A minibinder against DNA polymerase-3 subunit epsilon

A lone tryptophan, set just after two prolines, marks one edge of this binding site on DNA polymerase-3 subunit epsilon from Bacilli. The binder has 82 residues. All structures and binding effects here come from computation rather than experiment.

Target sequence: MDKRDPNQIIDQKLRETRPPWRGRQAPAQPKKYKPSMKTVENYVVLDFETTGLKAGSDKIIQIGAVKYIGHNREDTMYLLINPERHISSTITRITGITNADVQEAPVIEEVAHELIAFIEGLPIIAHNAPFDMGFLYALEEITPIPEYTVIDTVRLARKAITETPNHKLTTLSAFLELEHNAHDALGDCLATAAIYQFCVSRL

Starting binder: SERLRRMAKELLRLFQEKGYSLEELKEILEGYRRDISGLSEEEQEEIVFTFVFRFARENSVGFEGLNVEVAWFFFNYILSQQ

Co-folded model of the target and the binder:
């Protein structure tokens, strides 16, 4: 690289961050899903790219959902979403998604039912699940959202992988030597699935 | 400026709810400051925004209104704390 890639700097610093003081948490928010540590062989790995951090205020702009049956990849739902608002240049830098990319994409109202049908009530697996599940349940104004069983690979990895300083996606991807596309919902799903399956093999 | 200070305090509070102390945040951001100090201010602001956004997302920090200006103010606000 002609000079250090900002994303490589960011990835390195994120991998070096330790989560040392998580002994106390804010009061729990009401959950619309059942967290689980019980591993399963049939599941959907879910990842969203968004215009921001706040479910209900910010919008989904990319859906990655990968269905696994018997731990085998069986189907994929991977598409852009038109957020019906401007995507900032800084969000484009993070996600690689431009306003032009989403101009012809469906709006979330056109896709929400398809996403729920794709999941078929299977357990959901996500890395740092509260983030993605927050955006998923924000879709309740469009379509009924089932009460899913959800496995958070951060939590699972804390139990199964003690060799790393933290359990961020970039750290675990490096630990497993994955070729990870960190700016893409499908790539993040595939990395999350690999981490999940590794954790299953150790537990 | 008052708006930005209020937003930076809220973002700090949210990270603290997730278990990060002010001292831990200062250490993380200080490392960034050194690594990017040779870049233009515009480049530094963009890198800081990208880091703050990804760091917040990875910790399920739900914060409304994060942009380059807010992230840059937050960065400097944290580094200036005693």
């Amino acid at each position: 690289m002609d000079k250090r890639d900002p994303n490589q700097i960011i990835d390195q610093k994120l991998r070096e961050t330790r989560p040392p003081w998580r002994g106390r948490q804010a009061p729990a928010q009401p959950k619309k899903y059942k967290p689980s540590m019980k591993t399963v062989e049939n599941y959907v790995v879910l990842d969203f790219e968004t215009t921001g951090l706040k479910a209900g205020s910010d919008k989904i702009i990319q859906i990655g959902a990968v269905k696994y049956i018997g731990h085998n990849r069986e189907d994929t739902m991977y598409l852009l979403i038109n957020p019906e608002r401007h995507i900032s240049s800084t969000i484009t830098r993070i996600t690689g998604i431009t306003n032009a990319d989403v101009q012809e994409a469906p709006v979330i109202e056109e896709v929400a039912h398809e996403l729920i049908a794709f999941i078929e009530g299977l357990p959901i697996i996500a890395h740092n699940a509260p983030f993605d599940m927050g955006f998923l349940y924000a879709l309740e104004e469009i379509t009924p959202i089932p009460e899913y069983t959800v496995i958070d690979t951060v939590r699972l990895a804390r139990k199964a992988i003690t060799e790393t300083p933290n359990h961020k996606l970039t750290t675990l991807s490096a630990f497993l030597e994955l070729e990870h596309n960190a700016h893409d919902a499908l790539g993040d799903c595939l990395a999350t699935a690999a981490i999940y399956q590794f954790c299953v093999s150790r537990l | 400026s008052e708006r930005l200070r209020r937003m930076a305090k809220e973002l700090l509070r949210l990270f603290q709810e997730k278990g990060y102390s002010l001292e831990e945040l200062k250490e993380i951001l200080e490392g960034y400051r050194r690594d990017i100090s040779g870049l233009s201010e515009e480049e530094q602001e963009e890198i800081v925004f990208t880091f703050v956004f990804r760091f917040a997302r990875e910790n399920s920090v739900g914060f409304e209104g994060l942009n380059v200006e807010v992230a840059w103010f937050f960065f400097n606000y944290i580094l200036s704390q005693q």

The binder's third helix makes most of the starting contacts, reaching the target's nonpolar Ile10, Leu14, Leu53 and Ile94 and its acidic Asp47 and Glu49.

When it comes to L39F+F53Y, predicted binding gets better. The binder's loop residue Leu39 has no steady contact, whereas the larger Phe39 reaches target Pro6 and Ile9, plausibly covering more nonpolar surface. In the third helix, Tyr53 keeps the phenylalanine's contacts with target Gly52, Leu53, Ile91 and Ile94. Both changes enter the working design, though neither is tested alone.

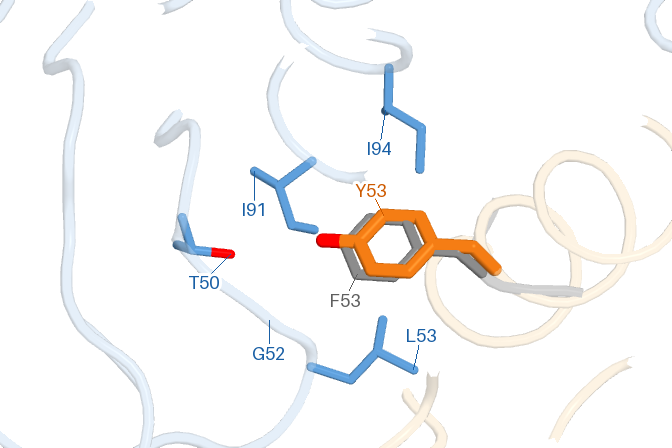
F53Y beside target Gly52, Leu53, Ile91 and Ile94, with the old side chain gray, the new one orange and target residues blue. In every panel, a dashed line is a polar contact in that particular model; the description keeps to bonds found in a majority of the models.

If the binder takes on G38A+F51G, its engagement will likely be impaired. Binder position 38 makes no steady contact either way. Phe51, in the third helix, lies against target Lys13 and Leu14, while glycine only grazes Ile10. Lost packing and glycine's poor fit in helices may both contribute. The pair is dropped.

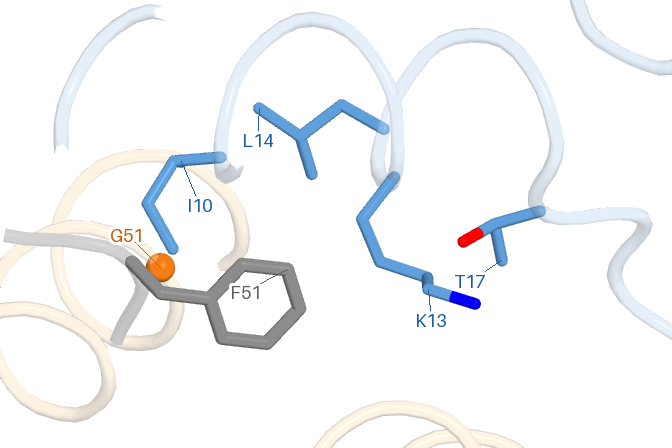
F51G near target Ile10, Lys13 and Leu14.

F51M+R54Y versus the working design: much weaker, by prediction. The binder's Met51 only brushes target Leu14. Its Tyr54 still touches target Leu14 and hydrogen-bonds to His183, and adds Ile94, but gives up arginine's Ile10 contact and salt bridge to Asp11. A neutral ring cannot replace that charge pairing, a likely part of the cost. Neither change stays.

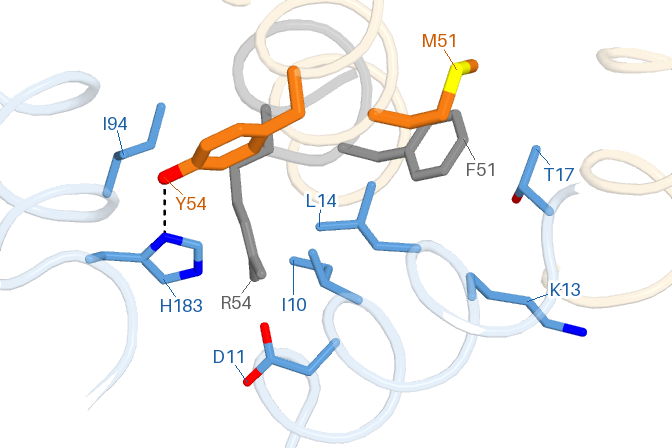
F51M+R54Y among target Ile10, Asp11, Leu14 and His183.

Y20W+E64D is expected to weaken binding. In the binder's first loop, tryptophan keeps tyrosine's contacts with target Pro19 and Pro20 and adds Thr17, but loses a hydrogen bond to the Arg18 backbone. In a later loop, the shorter Asp64 leaves target Lys54 and Ser57 and sits near target Asp58, where like charges may repel. Both are discarded.

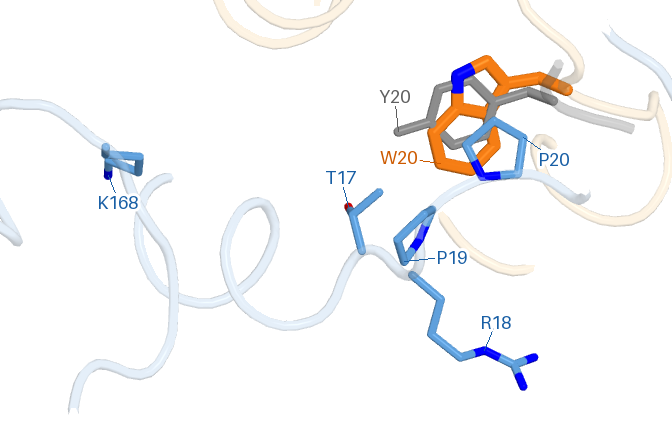
Y20W beside target Thr17, Arg18, Pro19 and Pro20.

With F39R+F51K+F63L, predicted binding gets far worse. No reliable bound arrangement emerges, so the new contacts are unknown. Charges replace the binder rings that cover target Pro6, Ile9, Lys13 and Leu14, which probably suits this largely nonpolar patch poorly. The binder's loop residue Phe63 has only marginal contacts to lose. The working design stands.

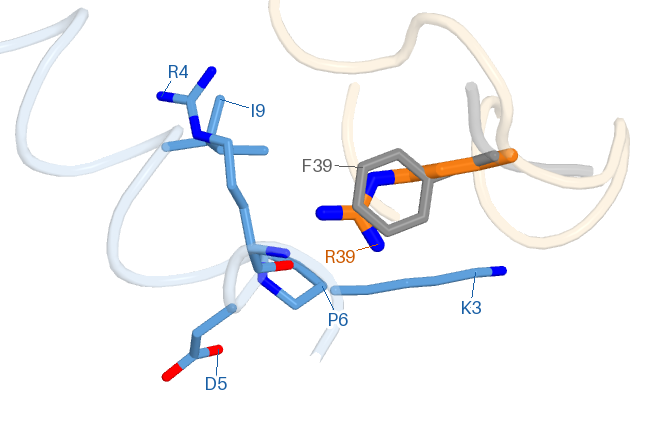
F39R laid onto the earlier design's pose, near target Arg4, Pro6 and Ile9.

Should the binder take on T50V+R57Y, its engagement will likely be severely impaired. Again the complex cannot be placed with confidence. In the third helix, Thr50 rests on target Ile10, and valine is similar in size. Arg57 forms salt bridges with target Asp47 and Glu49 and hydrogen-bonds to the Phe48 backbone. Removing its charge is the likelier culprit, and the pair is rejected.

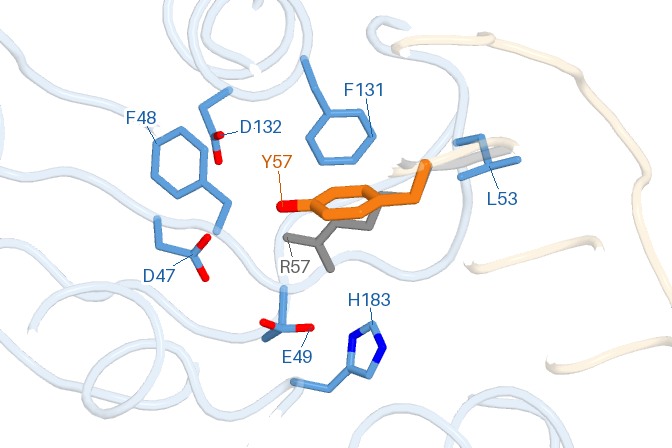
R57Y near target Asp47, Phe48, Glu49 and Phe131.

K9E+F55L+E58D against the working design: stronger, as modelled. Binder position 9, in the first helix, has no steady contact before or after. In the third helix, Leu55 trades phenylalanine's packing on target Thr17 for light touches on Leu14, Thr17 and Lys168. Asp58 retains glutamate's salt bridge to target Lys168 and backbone hydrogen bond to Asn128. These contacts do not explain the gain, but all three changes carry forward.

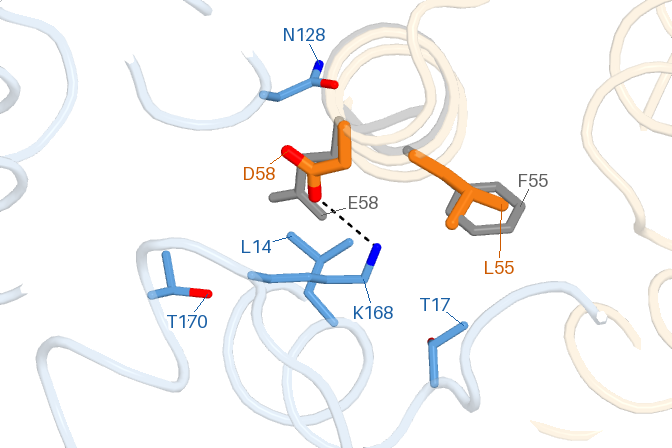
F55L+E58D beside target Leu14, Thr17, Asn128 and Lys168.

I28H+Y32M is expected to weaken binding greatly. Both second-helix positions keep their partners, target Thr17 and Lys13 respectively. Farther away, the binder's Glu17 and Lys18 lose backbone hydrogen bonds to target Ala26 and Gln25. Polar histidine may disturb how the helix sits, though that is conjecture. Neither change is kept.

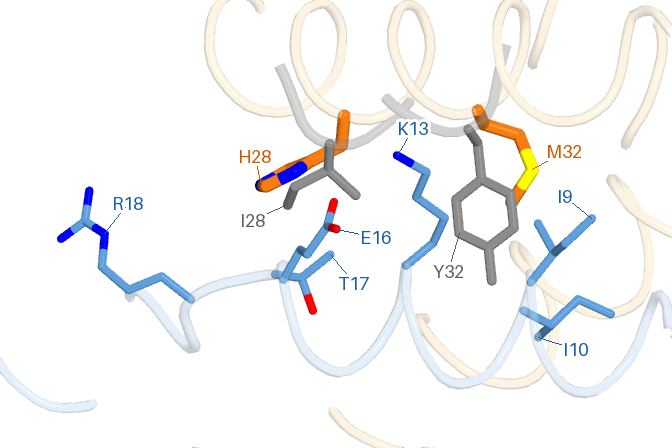
I28H+Y32M near target Lys13 and Thr17.

When it comes to Y32L+V48T, computed binding improves. The binder's Leu32 touches target Lys13 more lightly than tyrosine does, and position 48 in the third helix makes no steady contact in either form. Binder Leu55 now settles against target Leu14, hinting at an indirect benefit, while binder Asp35 comes near the like-charged target Glu16. Both changes join the working design.

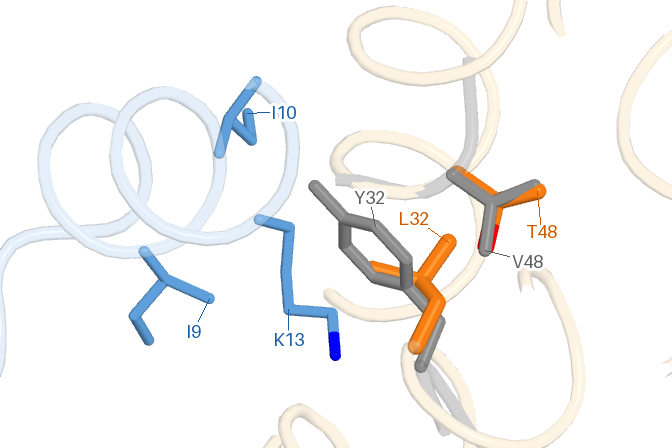
Y32L+V48T with target Ile9, Ile10 and Lys13.

If the binder adopts E27Q+V68N, its engagement will likely be preserved. Position 27 in the second helix has no steady partner in either form. In the fourth helix, valine skims target Thr90, and asparagine skims Thr90 and Arg93. Such peripheral positions seem tolerant, and the working design stays as it is.

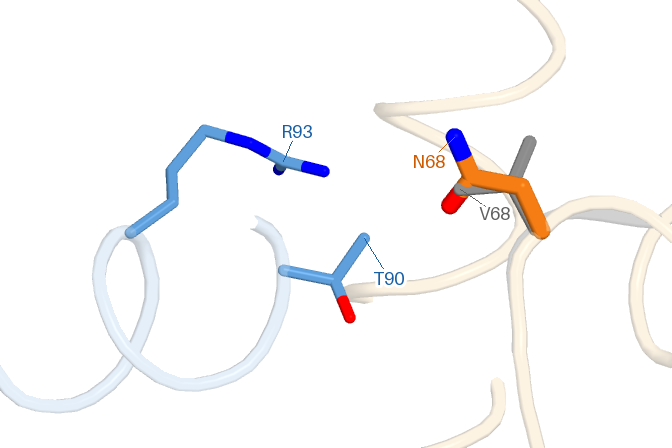
V68N near target Thr90 and Arg93.

G19T+I36V compared with the working design: predicted to be far weaker. The binder's loop residue Gly19 makes backbone hydrogen bonds to target Trp21 and Arg24. Threonine keeps the first and touches Pro20, but the second disappears, as do neighboring bonds to target Gln25 and Ala26. The loop may need glycine's backbone freedom. Binder position 36, in the second helix, grazes target Ile9 either way. The pair is left behind.

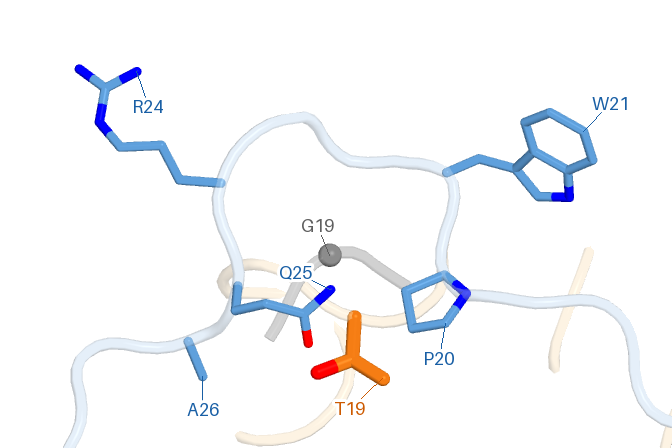
G19T beside target Pro20, Trp21, Arg24, Gln25 and Ala26.

Y53T+V61L is expected to weaken binding sharply, and yields no dependable model of the complex. Threonine is probably too small to fill the space the binder's ring occupies among target Gly52, Leu53, Ile91 and Ile94. The binder's loop residue Val61 only brushes target Leu53, though a larger leucine could also interfere. Both changes are dropped.

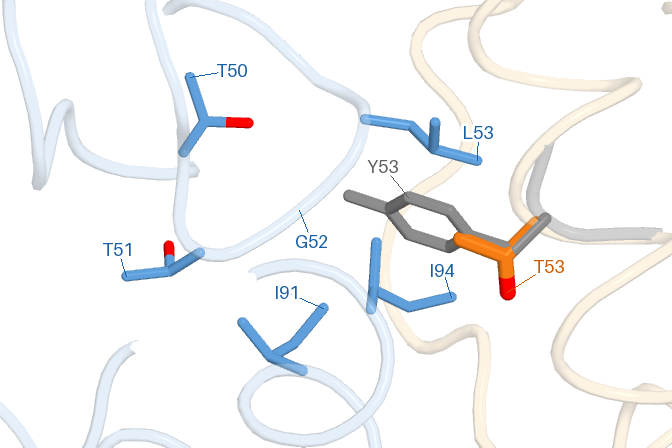
Y53T laid onto the earlier design's pose, among target Gly52, Leu53, Ile91 and Ile94.

With D35A+Y53F, predicted binding gets better. In the second helix, Ala35 still touches target Lys13, shedding both aspartate's salt bridge to it and the possible repulsion from Glu16. The restored binder Phe53 has the same four partners as tyrosine, suggesting that the hydroxyl is dispensable. The credit cannot be divided, and both changes are retained.

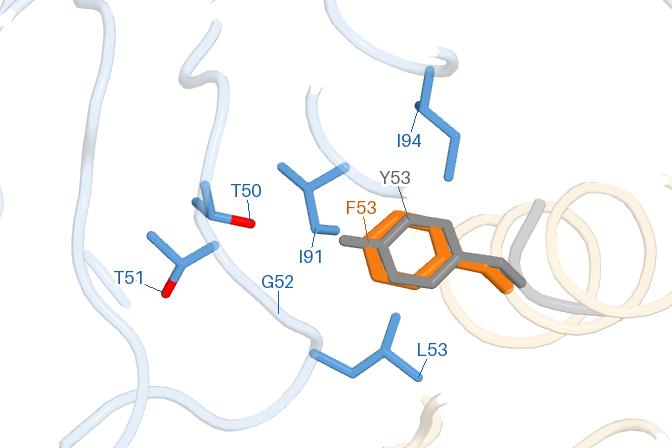
Y53F among target Gly52, Leu53, Ile91 and Ile94.

If the binder takes on D58E+F63L, its engagement will likely be impaired. Its Glu58 makes the same contacts as aspartate with target Asn128 and Lys168, and its Leu63 loses only a faint touch on target Lys54. The contacts leave the decline unexplained. The working design keeps Asp58 and Phe63.

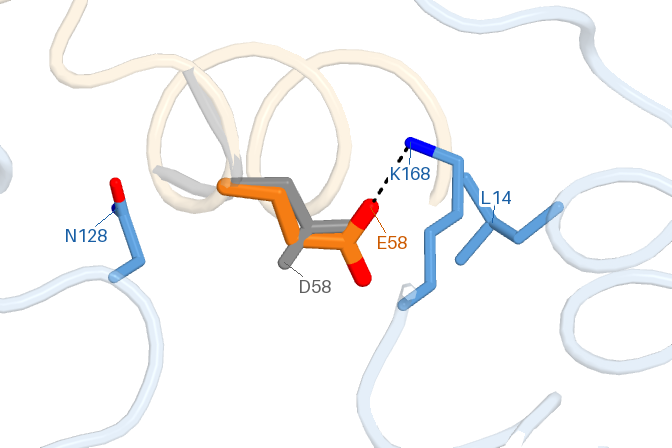
D58E beside target Asn128 and Lys168.

Y20W+F49L versus the working design: weaker in the prediction. Either ring at binder position 20 rests on target Pro20. In the third helix, Phe49 spans target Thr90 and Ile94, while leucine reaches only Thr90. That lost packing may matter, but tryptophan has now appeared in two weaker designs and could share the blame. Neither is adopted.

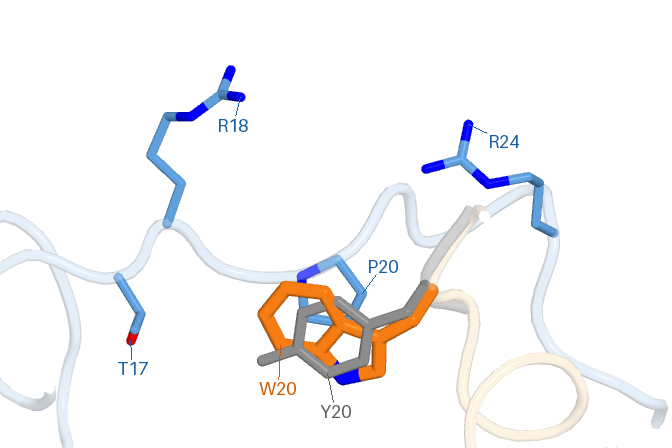
Y20W near target Arg18 and Pro20.

E24D+G31S is expected to leave binding about as it is. In the second helix, Asp24 keeps glutamate's salt bridge to target Arg24 and adds one to Arg18. Ser31 hydrogen-bonds to target Lys13, which glycine hardly touches. These polar bonds may gain little over contact with water, and the changes are not carried forward.

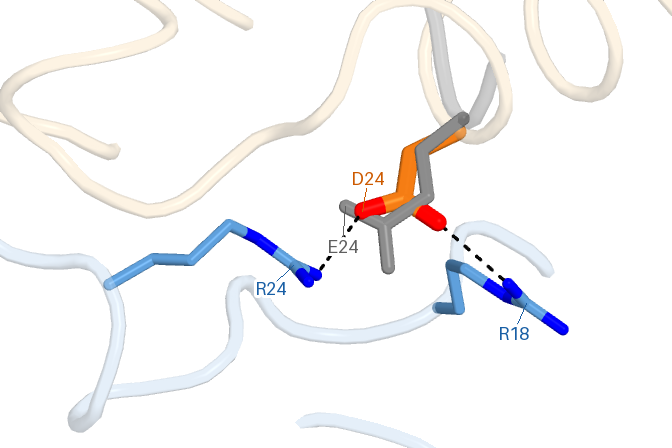
E24D beside target Arg18 and Arg24.

The best design overall carries K9E+Y32L+D35A+L39F+V48T+F55L+E58D, with position 53 back at phenylalanine. It is predicted to bind far better than the start, through a confidently modelled interface.

Final binder: SERLRRMAEELLRLFQEKGYSLEELKEILEGLRRAISGFSEEEQEEITFTFVFRLARDNSVGFEGLNVEVAWFFFNYILSQQ

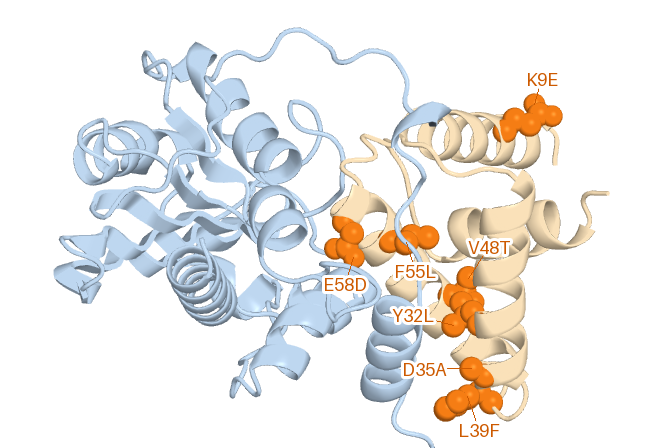
The whole final complex, with the target pale blue, the binder pale orange and side chains that differ from the start as orange spheres.

The predictions favor a third helix that combines nonpolar packing with matched charges, although every inference here rests on grouped changes. The binder does best with an aromatic ring at 53 against target Leu53, Ile91 and Ile94, and phenylalanines at 49, 51 and loop position 39 over target Ile94, Leu14 and Pro6 respectively. Its Arg54 pairs with target Asp11, its Arg57 with Asp47 and Glu49, and an acid at 58 with Lys168. Glycine at binder position 19 appears to suit the backbone bonding around target Trp21.

The same predictions argue against shrinking those rings, placing charges on the nonpolar patch, replacing either arginine with tyrosine, or putting an acid beside a target acid. Extra polar contacts at the rim bring no clear predicted gain.